# Shaping a minibinder against a PHP family hydrolase

The surface this binder covers is a largely hydrophobic stretch of β-strands, bordered by helices and arginine-bearing loops. It belongs to a histidinol phosphatase-like PHP family hydrolase from Pseudomonadota, of which the sequence here may be one domain.

Target: MLLDRSRLPVVFIRTDADAETSINDQIEALLEERRPFVLVTDHAPDDHEDETQEERKERALFFKKIKDRMRAYCRGMIVIDGGNLIEAVS

Starting binder, 88 residues: DILEELKKILKKFIEKLEKAEDFDEREEVVIEVLKELLKLLEENKEKPIKGIKVMFFGPDDDMYFVRINSNYKIKFYNDDGKEVVVKP

A model of the two together, with the target as the first chain:
């Protein structure tokens, strides 16, 4: 997964590309810029329904760690179900 | 270019959220942007979409999701994915 910052303040979450760092590390790096942003993805949020209890706990701990910074800078996360939004960037 | 129109809508969303003074105003802004996004995508895509979901912070720093489906029905969910009623 890759955070695509080419359209700031709109940040796309891409599942068709990878970065050398984890998505969590990329989110922390984005937050360190201390600028408002919105996350956009076409990846279904219902993937959380398939999480194991351990995976959910790890996700919850990460969000707890970054919660104040997300509140300060992230204005929202937009999920478009059934869209082709991210295909246009190649 | 649908991506440029999307960026314009989301820039306005950011600005309106920064000016919102309470939860009711935030909720109204989120619902407005959901309707604008749904309209844009339906006007510019031949394929149907199932819906649009927006995460935002509610009262007491809880995270909520608001979804609008293709029938313009709006529902709220908590971060466990369970439908909830959100009150100020």
């Amino acid at each position: 997964m890759l955070l695509d910052r080419s359209r700031l303040p709109v940040v796309f979450i891409r599942t068709d590309a990878d970065a050398e760092t984890s998505i969590n590390d990329q989110i922390e790096a984005l937050l360190e810029e201390r600028r408002p942003f919105v996350l956009v993805t076409d990846h279904a949020p219902d993937d959380h329904e398939d999480e194991t209890q351990e995976e959910r706990k790890e996700r919850a701990l990460f969000f707890k760690k970054i919660k104040d910074r997300m509140r300060a800078y992230c204005r929202g996360m937009i999920v478009i179900d059934g869209g082709n939004l991210i295909e246009a960037v190649s | 270019d649908i991506l440029e129109e999307l960026k314009k809508i989301l820039k306005k969303f950011i600005e309106k959220l920064e000016k919102a003074e309470d939860f009711d105003e935030r909720e109204e802004v989120v619902i407005e942007v959901l309707k604008e996004l749904l309209k844009l995508l339906e006007e510019n895509k031949e394929k149907p979409i199932k819906g649009i979901k927006v995460m935002f912070f509610g009262p007491d720093d809880d995270m909520y999701f608001v979804r609008i489906n293709s029938n313009y029905k709006i529902k709220f969910y908590n971060d466990d994915g369970k439908e909830v009623v959100v009150k100020p």

Every structure, and every gain, loss or tie in binding, is a computational estimate rather than a measurement. Each variant is made from and compared with the template, the best design so far, and only improvements are carried forward. Residues are the binder's unless assigned to the target.

## I14V and E18S

Ile14 and Glu18 lie in helix 1. Their contacts are unknown, because the starting design cannot be placed reliably on the target. Does this variant weaken or strengthen the predicted association?

Result: Weakens it. Placement stays uncertain, so contacts offer no explanation.

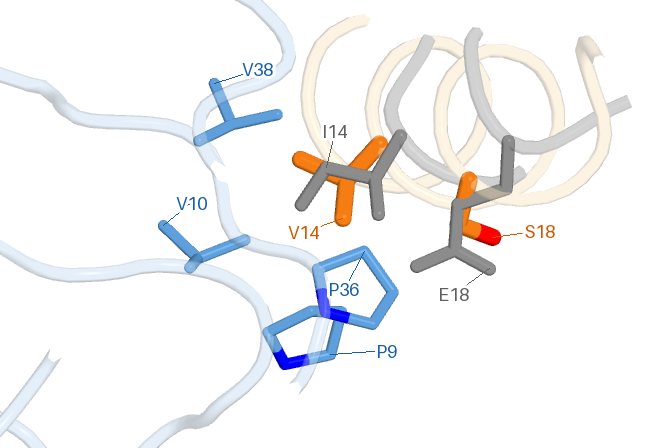
I14V and E18S near target Pro9, Val10, Pro36 and Val38, with the old binder overlaid on the new pose (old side chains gray, new orange, target blue). Here and below, any dashes link polar atoms that lie close in one sampled model; the discussion ignores those that don't recur across predictions.

## L10A and M55I

Leu10 sits in helix 1 and Met55 in strand 1, neither with known partners. Does this variant retain less predicted affinity than the template?

Result: Yes, it retains less. No dependable binding mode emerges to show why.

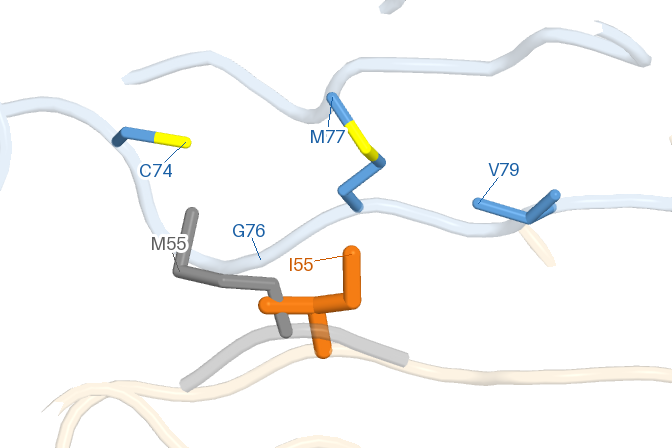
M55I beside target Cys74, Gly76, Met77 and Val79.

## L10I and L37H

Leu10 becomes β-branched, while Leu37 in helix 2 turns polar. Up, down or flat: where does modelled binding go?

Result: Down. Histidine may disturb packing between the helices, but the complex is too uncertain to tell.

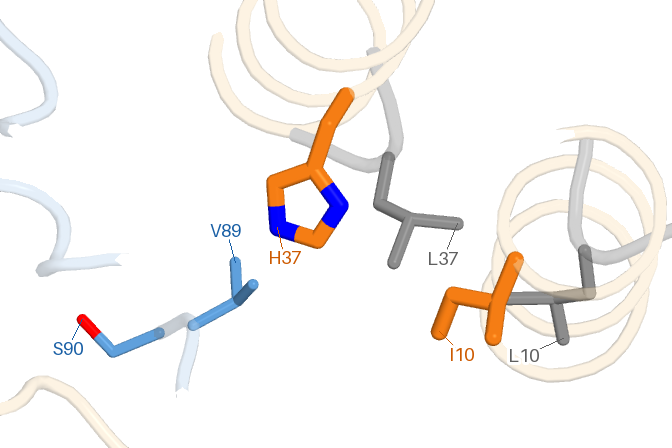
L10I and L37H with target Val89 and Ser90, the old binder overlaid on the new pose.

## E4W and I52W

Bulky tryptophans replace Glu4 in helix 1 and Ile52 in strand 1, whose partners are also undefined. What verdict describes the predicted effect on binding?

Result: Decline. There are still no trustworthy contacts to interpret.

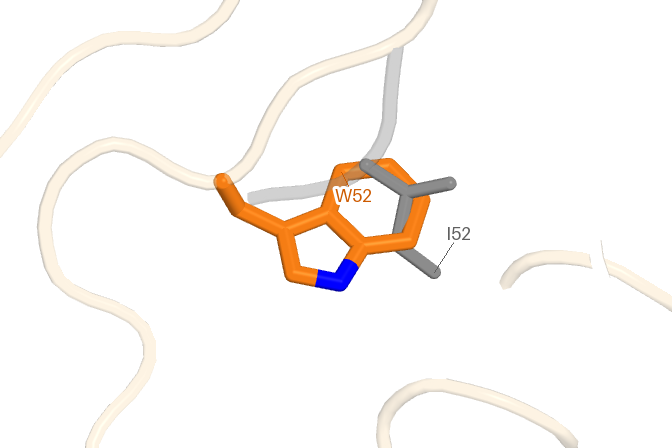
I52W, with the old binder overlaid on the new pose.

## G51S and V66A

Gly51 in strand 1 gains a side chain, and Val66 in strand 2 shrinks. True or false: variant and template are predicted to bind about equally?

Result: False; the variant is expected to bind far better and becomes the template. The binder now has a defined position, with Ser51 hydrogen-bonded backbone to backbone with target Asp81. Ala66 makes no lasting target contact. Replacing flexible glycine may steady the strand for pairing, though either substitution could be responsible.

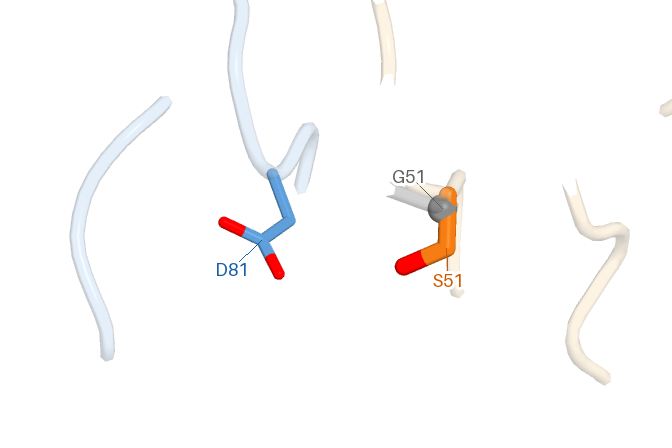
G51S beside target Asp81.

## E18S and D61G

Glu18 rests against target Arg75, and Asp61 in strand 2 against target Arg71, each forming a salt bridge. Does this variant weaken or strengthen the computed association?

Result: Strengthens it, and both substitutions join the template. Ser18 hydrogen-bonds to target Arg75, and the Gly61 backbone to target Arg71. Smaller residues may fit these arginines more comfortably. E18S earlier accompanied a decline, with a different partner and template, so context probably matters.

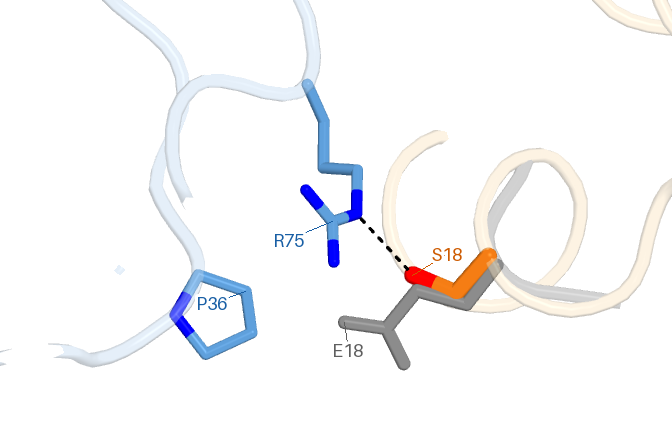
E18S near target Pro36 and Arg75.

## L3M and M63E

Leu3 in helix 1 nestles among target Arg7, Phe12 and Val89, while Met63 in strand 2 touches target Phe63. Does this variant retain less predicted affinity?

Result: No, about the same, so the template stands. Met3 keeps the same neighbours, while Glu63 loses hold of target Phe63, suggesting that contact is dispensable.

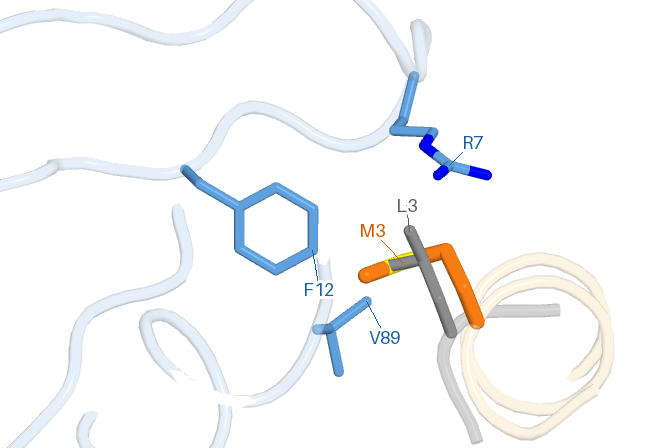
L3M among target Arg7, Phe12 and Val89.

## L6M and K11R

In helix 1, Leu6 meets target Phe12 and Lys11 meets target Pro9. Is computed binding up, down or flat?

Result: Flat. Both contacts persist, and Met6 also reaches target Leu85. These conservative replacements apparently do the same jobs as the originals.

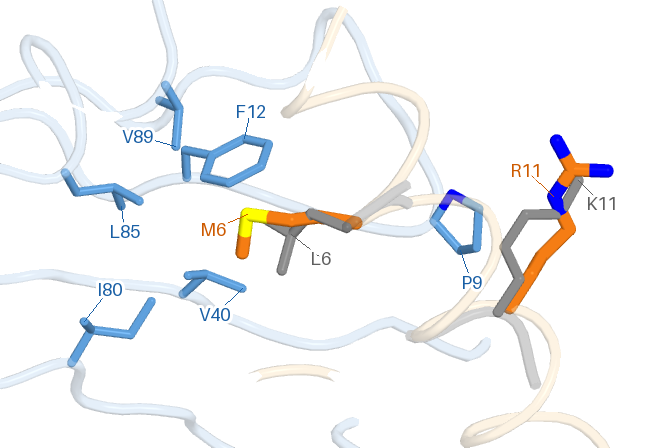
L6M and K11R with target residues including Pro9, Phe12 and Leu85.

## K7E and F57H

Lys7 in helix 1 grazes target Arg7, Leu8 and Val10. Phe57 in strand 1 lies against target Met70 and Arg71. What is the predicted binding consequence?

Result: None. Glu7 packs against target Arg7 and forms a salt bridge, but Glu4 loses its own. His57 keeps only target Arg71, while Lys50 picks up target Gly82. Gains and losses may cancel.

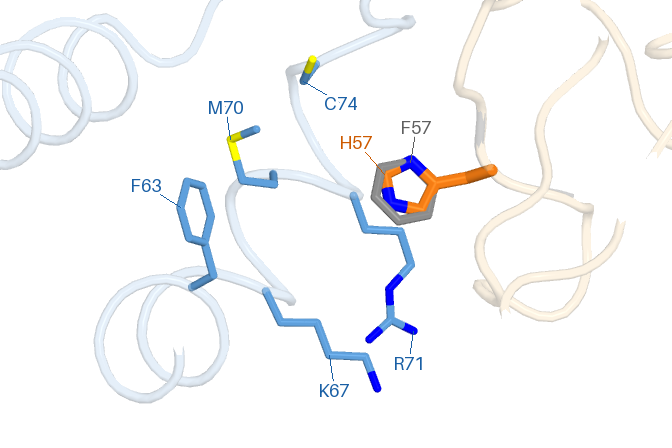
F57H with target residues including Met70 and Arg71.

## F13Y and I52L

Phe13 in helix 1 presses on target Val38, and Ile52 brushes target Ile78, Val79 and Ile80. True or false: modelled binding stays about equal?

Result: False; it is far worse. Tyr13 keeps its contact and hydrogen-bonds to the backbone of target Arg75, while Leu52 leans on target Ile80. However, Leu3 and Glu4 both lose target Arg7. The new shapes may shift helix 1, outweighing the local gains.

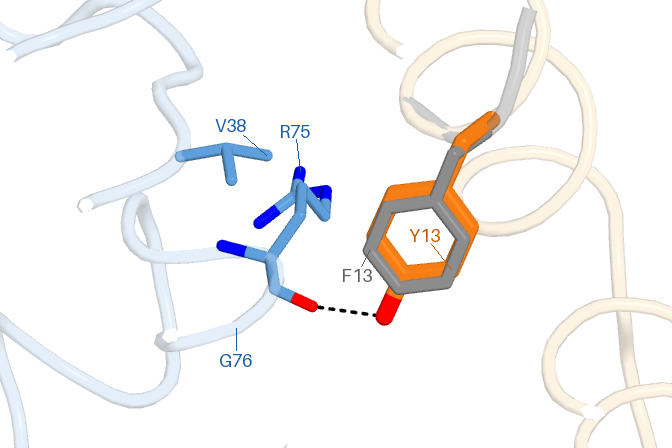
F13Y near target Val38, Arg75 and Gly76.

## E4Q and S51D

Glu4 forms a salt bridge with target Arg7, and Ser51 pairs with the backbone of target Asp81. Is this variant expected to weaken or strengthen association?

Result: Neither. Gln4 loses the bridge, and Asp51 keeps the backbone bond despite bringing like charges together. That pairing seems to matter more than side-chain charge.

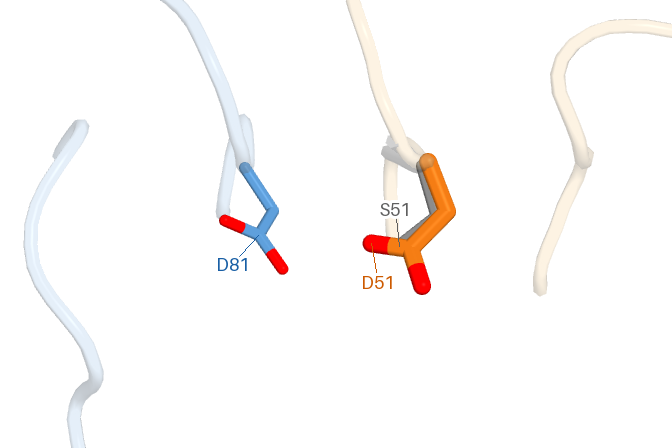
S51D beside target Asp81.

## L17A and I52P

Leu17 in helix 1 rests on target Arg75, while Ile52 skims the target strand at Ile78 to Ile80. Does this variant retain less computed affinity?

Result: Yes, far less, and the binder loses its defined position. Proline lacks an amide hydrogen and suits strands poorly, making it a plausible cause, though trimming Leu17 may contribute.

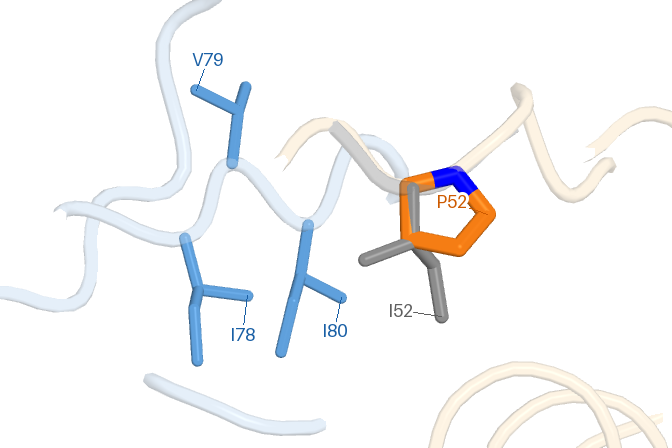
I52P opposite target Ile78, Val79 and Ile80.

## I52L and F57V

Both sites lie in strand 1, where Ile52 contacts the target lightly and Phe57 covers target Met70 and Arg71. Is predicted binding up, down or flat?

Result: Sharply down, with no reliable placement. I52L has now featured in two large losses, hinting that β-branching supports this strand. Valine may also be too short to replace the ring.

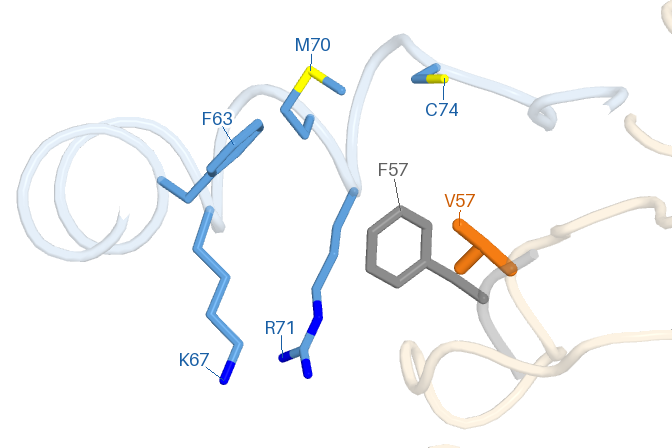
F57V with target residues including Met70 and Arg71.

## E4Y and K47L

Glu4 pairs with target Arg7, while Lys47, in a loop, has no consistent target partner. Which word sums up the modelled effect on binding?

Result: Decline. Neither new side chain engages the target steadily. The E4Q variant lost the same salt bridge without net cost, so contacts alone do not explain this.

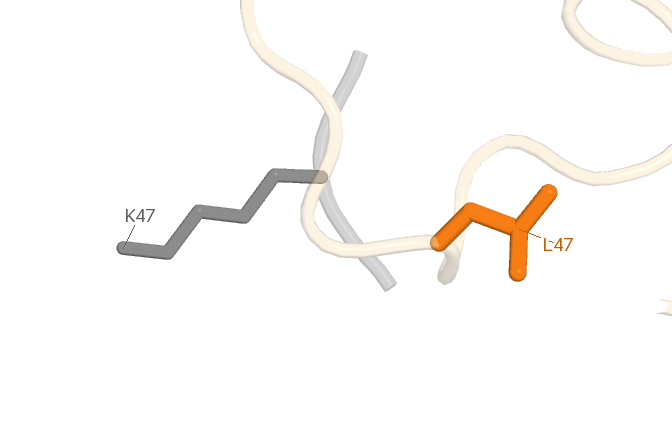
K47L, with the old binder overlaid on the new pose.

## S51E and D79E

Ser51 bonds through its backbone to target Asp81, and loop residue Asp79 lacks a regular target contact. True or false: variant and template have about equal predicted affinity?

Result: True. Glu51 preserves the bond despite the nearby like charge, and Glu79 just reaches target Lys67. Position 51 again appears to work through its backbone.

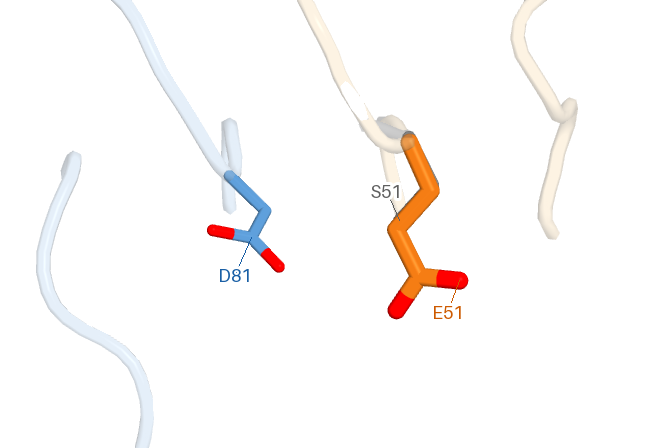
S51E beside target Asp81.

## F13E and I49S

Phe13 sits on target Val38, and loop residue Ile49 lightly touches target Ile80 through Gly83. Does making both polar weaken or strengthen the modelled association?

Result: Weakens it greatly, leaving the binder's position uncertain. A charge beside target Val38 is probably costly, and serine may also remove hydrophobic support from the loop.

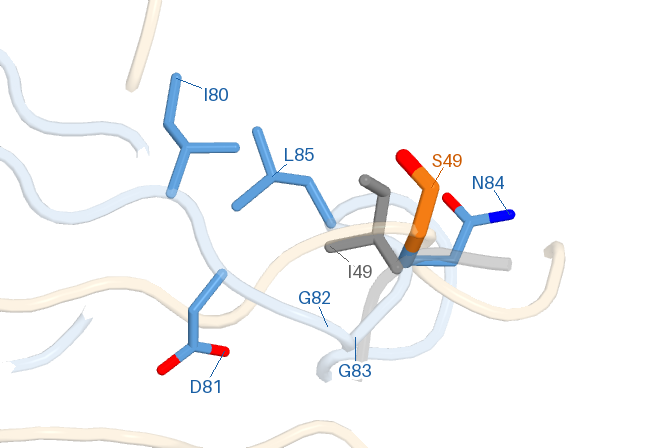
I49S near target Ile80 through Leu85.

## K7V and I14V

Lys7 makes glancing contact with target Arg7, Leu8 and Val10. Ile14 sits among target Pro9, Phe37, Val38 and Arg75. Does this variant retain less predicted affinity?

Result: No, it holds more and becomes the template. Val7 packs against target Arg7, and Val14 against target Pro9, Pro36 and Val38. Phe13 gains target Arg75, while Leu10 loses target Ile78. Compact side chains may seat helix 1 better. Neither substitution can be credited alone, and I14V accompanied a decline in the starting design.

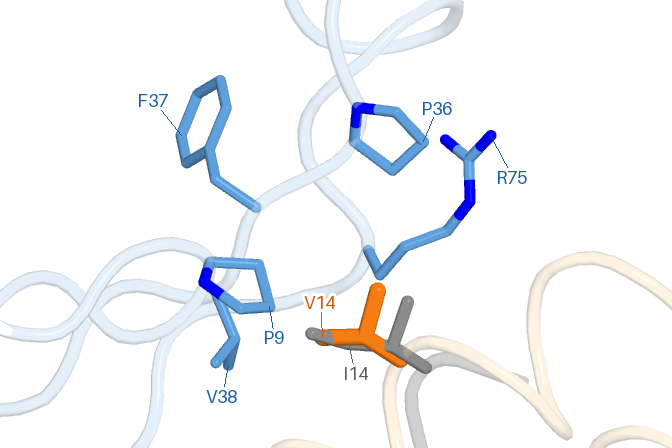
I14V among target Pro9, Pro36, Phe37, Val38 and Arg75.

## What this target wants from a binder

The best design combines K7V, I14V, E18S, G51S, D61G and V66A. Its interface is confidently modelled, and its predicted binding far exceeds the start's.

Final binder: DILEELVKILKKFVEKLSKAEDFDEREEVVIEVLKELLKLLEENKEKPIKSIKVMFFGPDGDMYFARINSNYKIKFYNDDGKEVVVKP

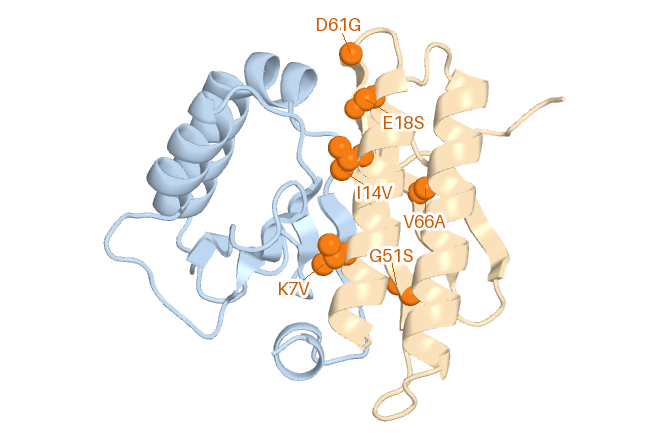
The final complex, with the target pale blue, the binder pale orange and side chains changed from the start as orange spheres.

The predictions favor a strand that extends the target's sheet. Backbone bonds join Lys50 and Ser51 to target Asp81, Lys53 to target Val79, and Met55 to target Met77. Position 51 accepts serine or an acid, while isoleucine at 52 and a ring at 57 look safest.

Alongside, they favor hydrophobic helix faces. Leu3 and Leu6 cover target Phe12, Phe13 and Val14 cover target Val38, and Leu37 and Leu41 meet target Ile78 and Ile80, respectively. Small residues at 7, 18 and 61 appear to suit the bordering target arginines without needing salt bridges.

Because substitutions came in pairs, individual blame remains tentative. Still, the predictions argue against replacing Ile52, even with leucine, adding polarity at Phe13, or placing bulky aromatics at position 4.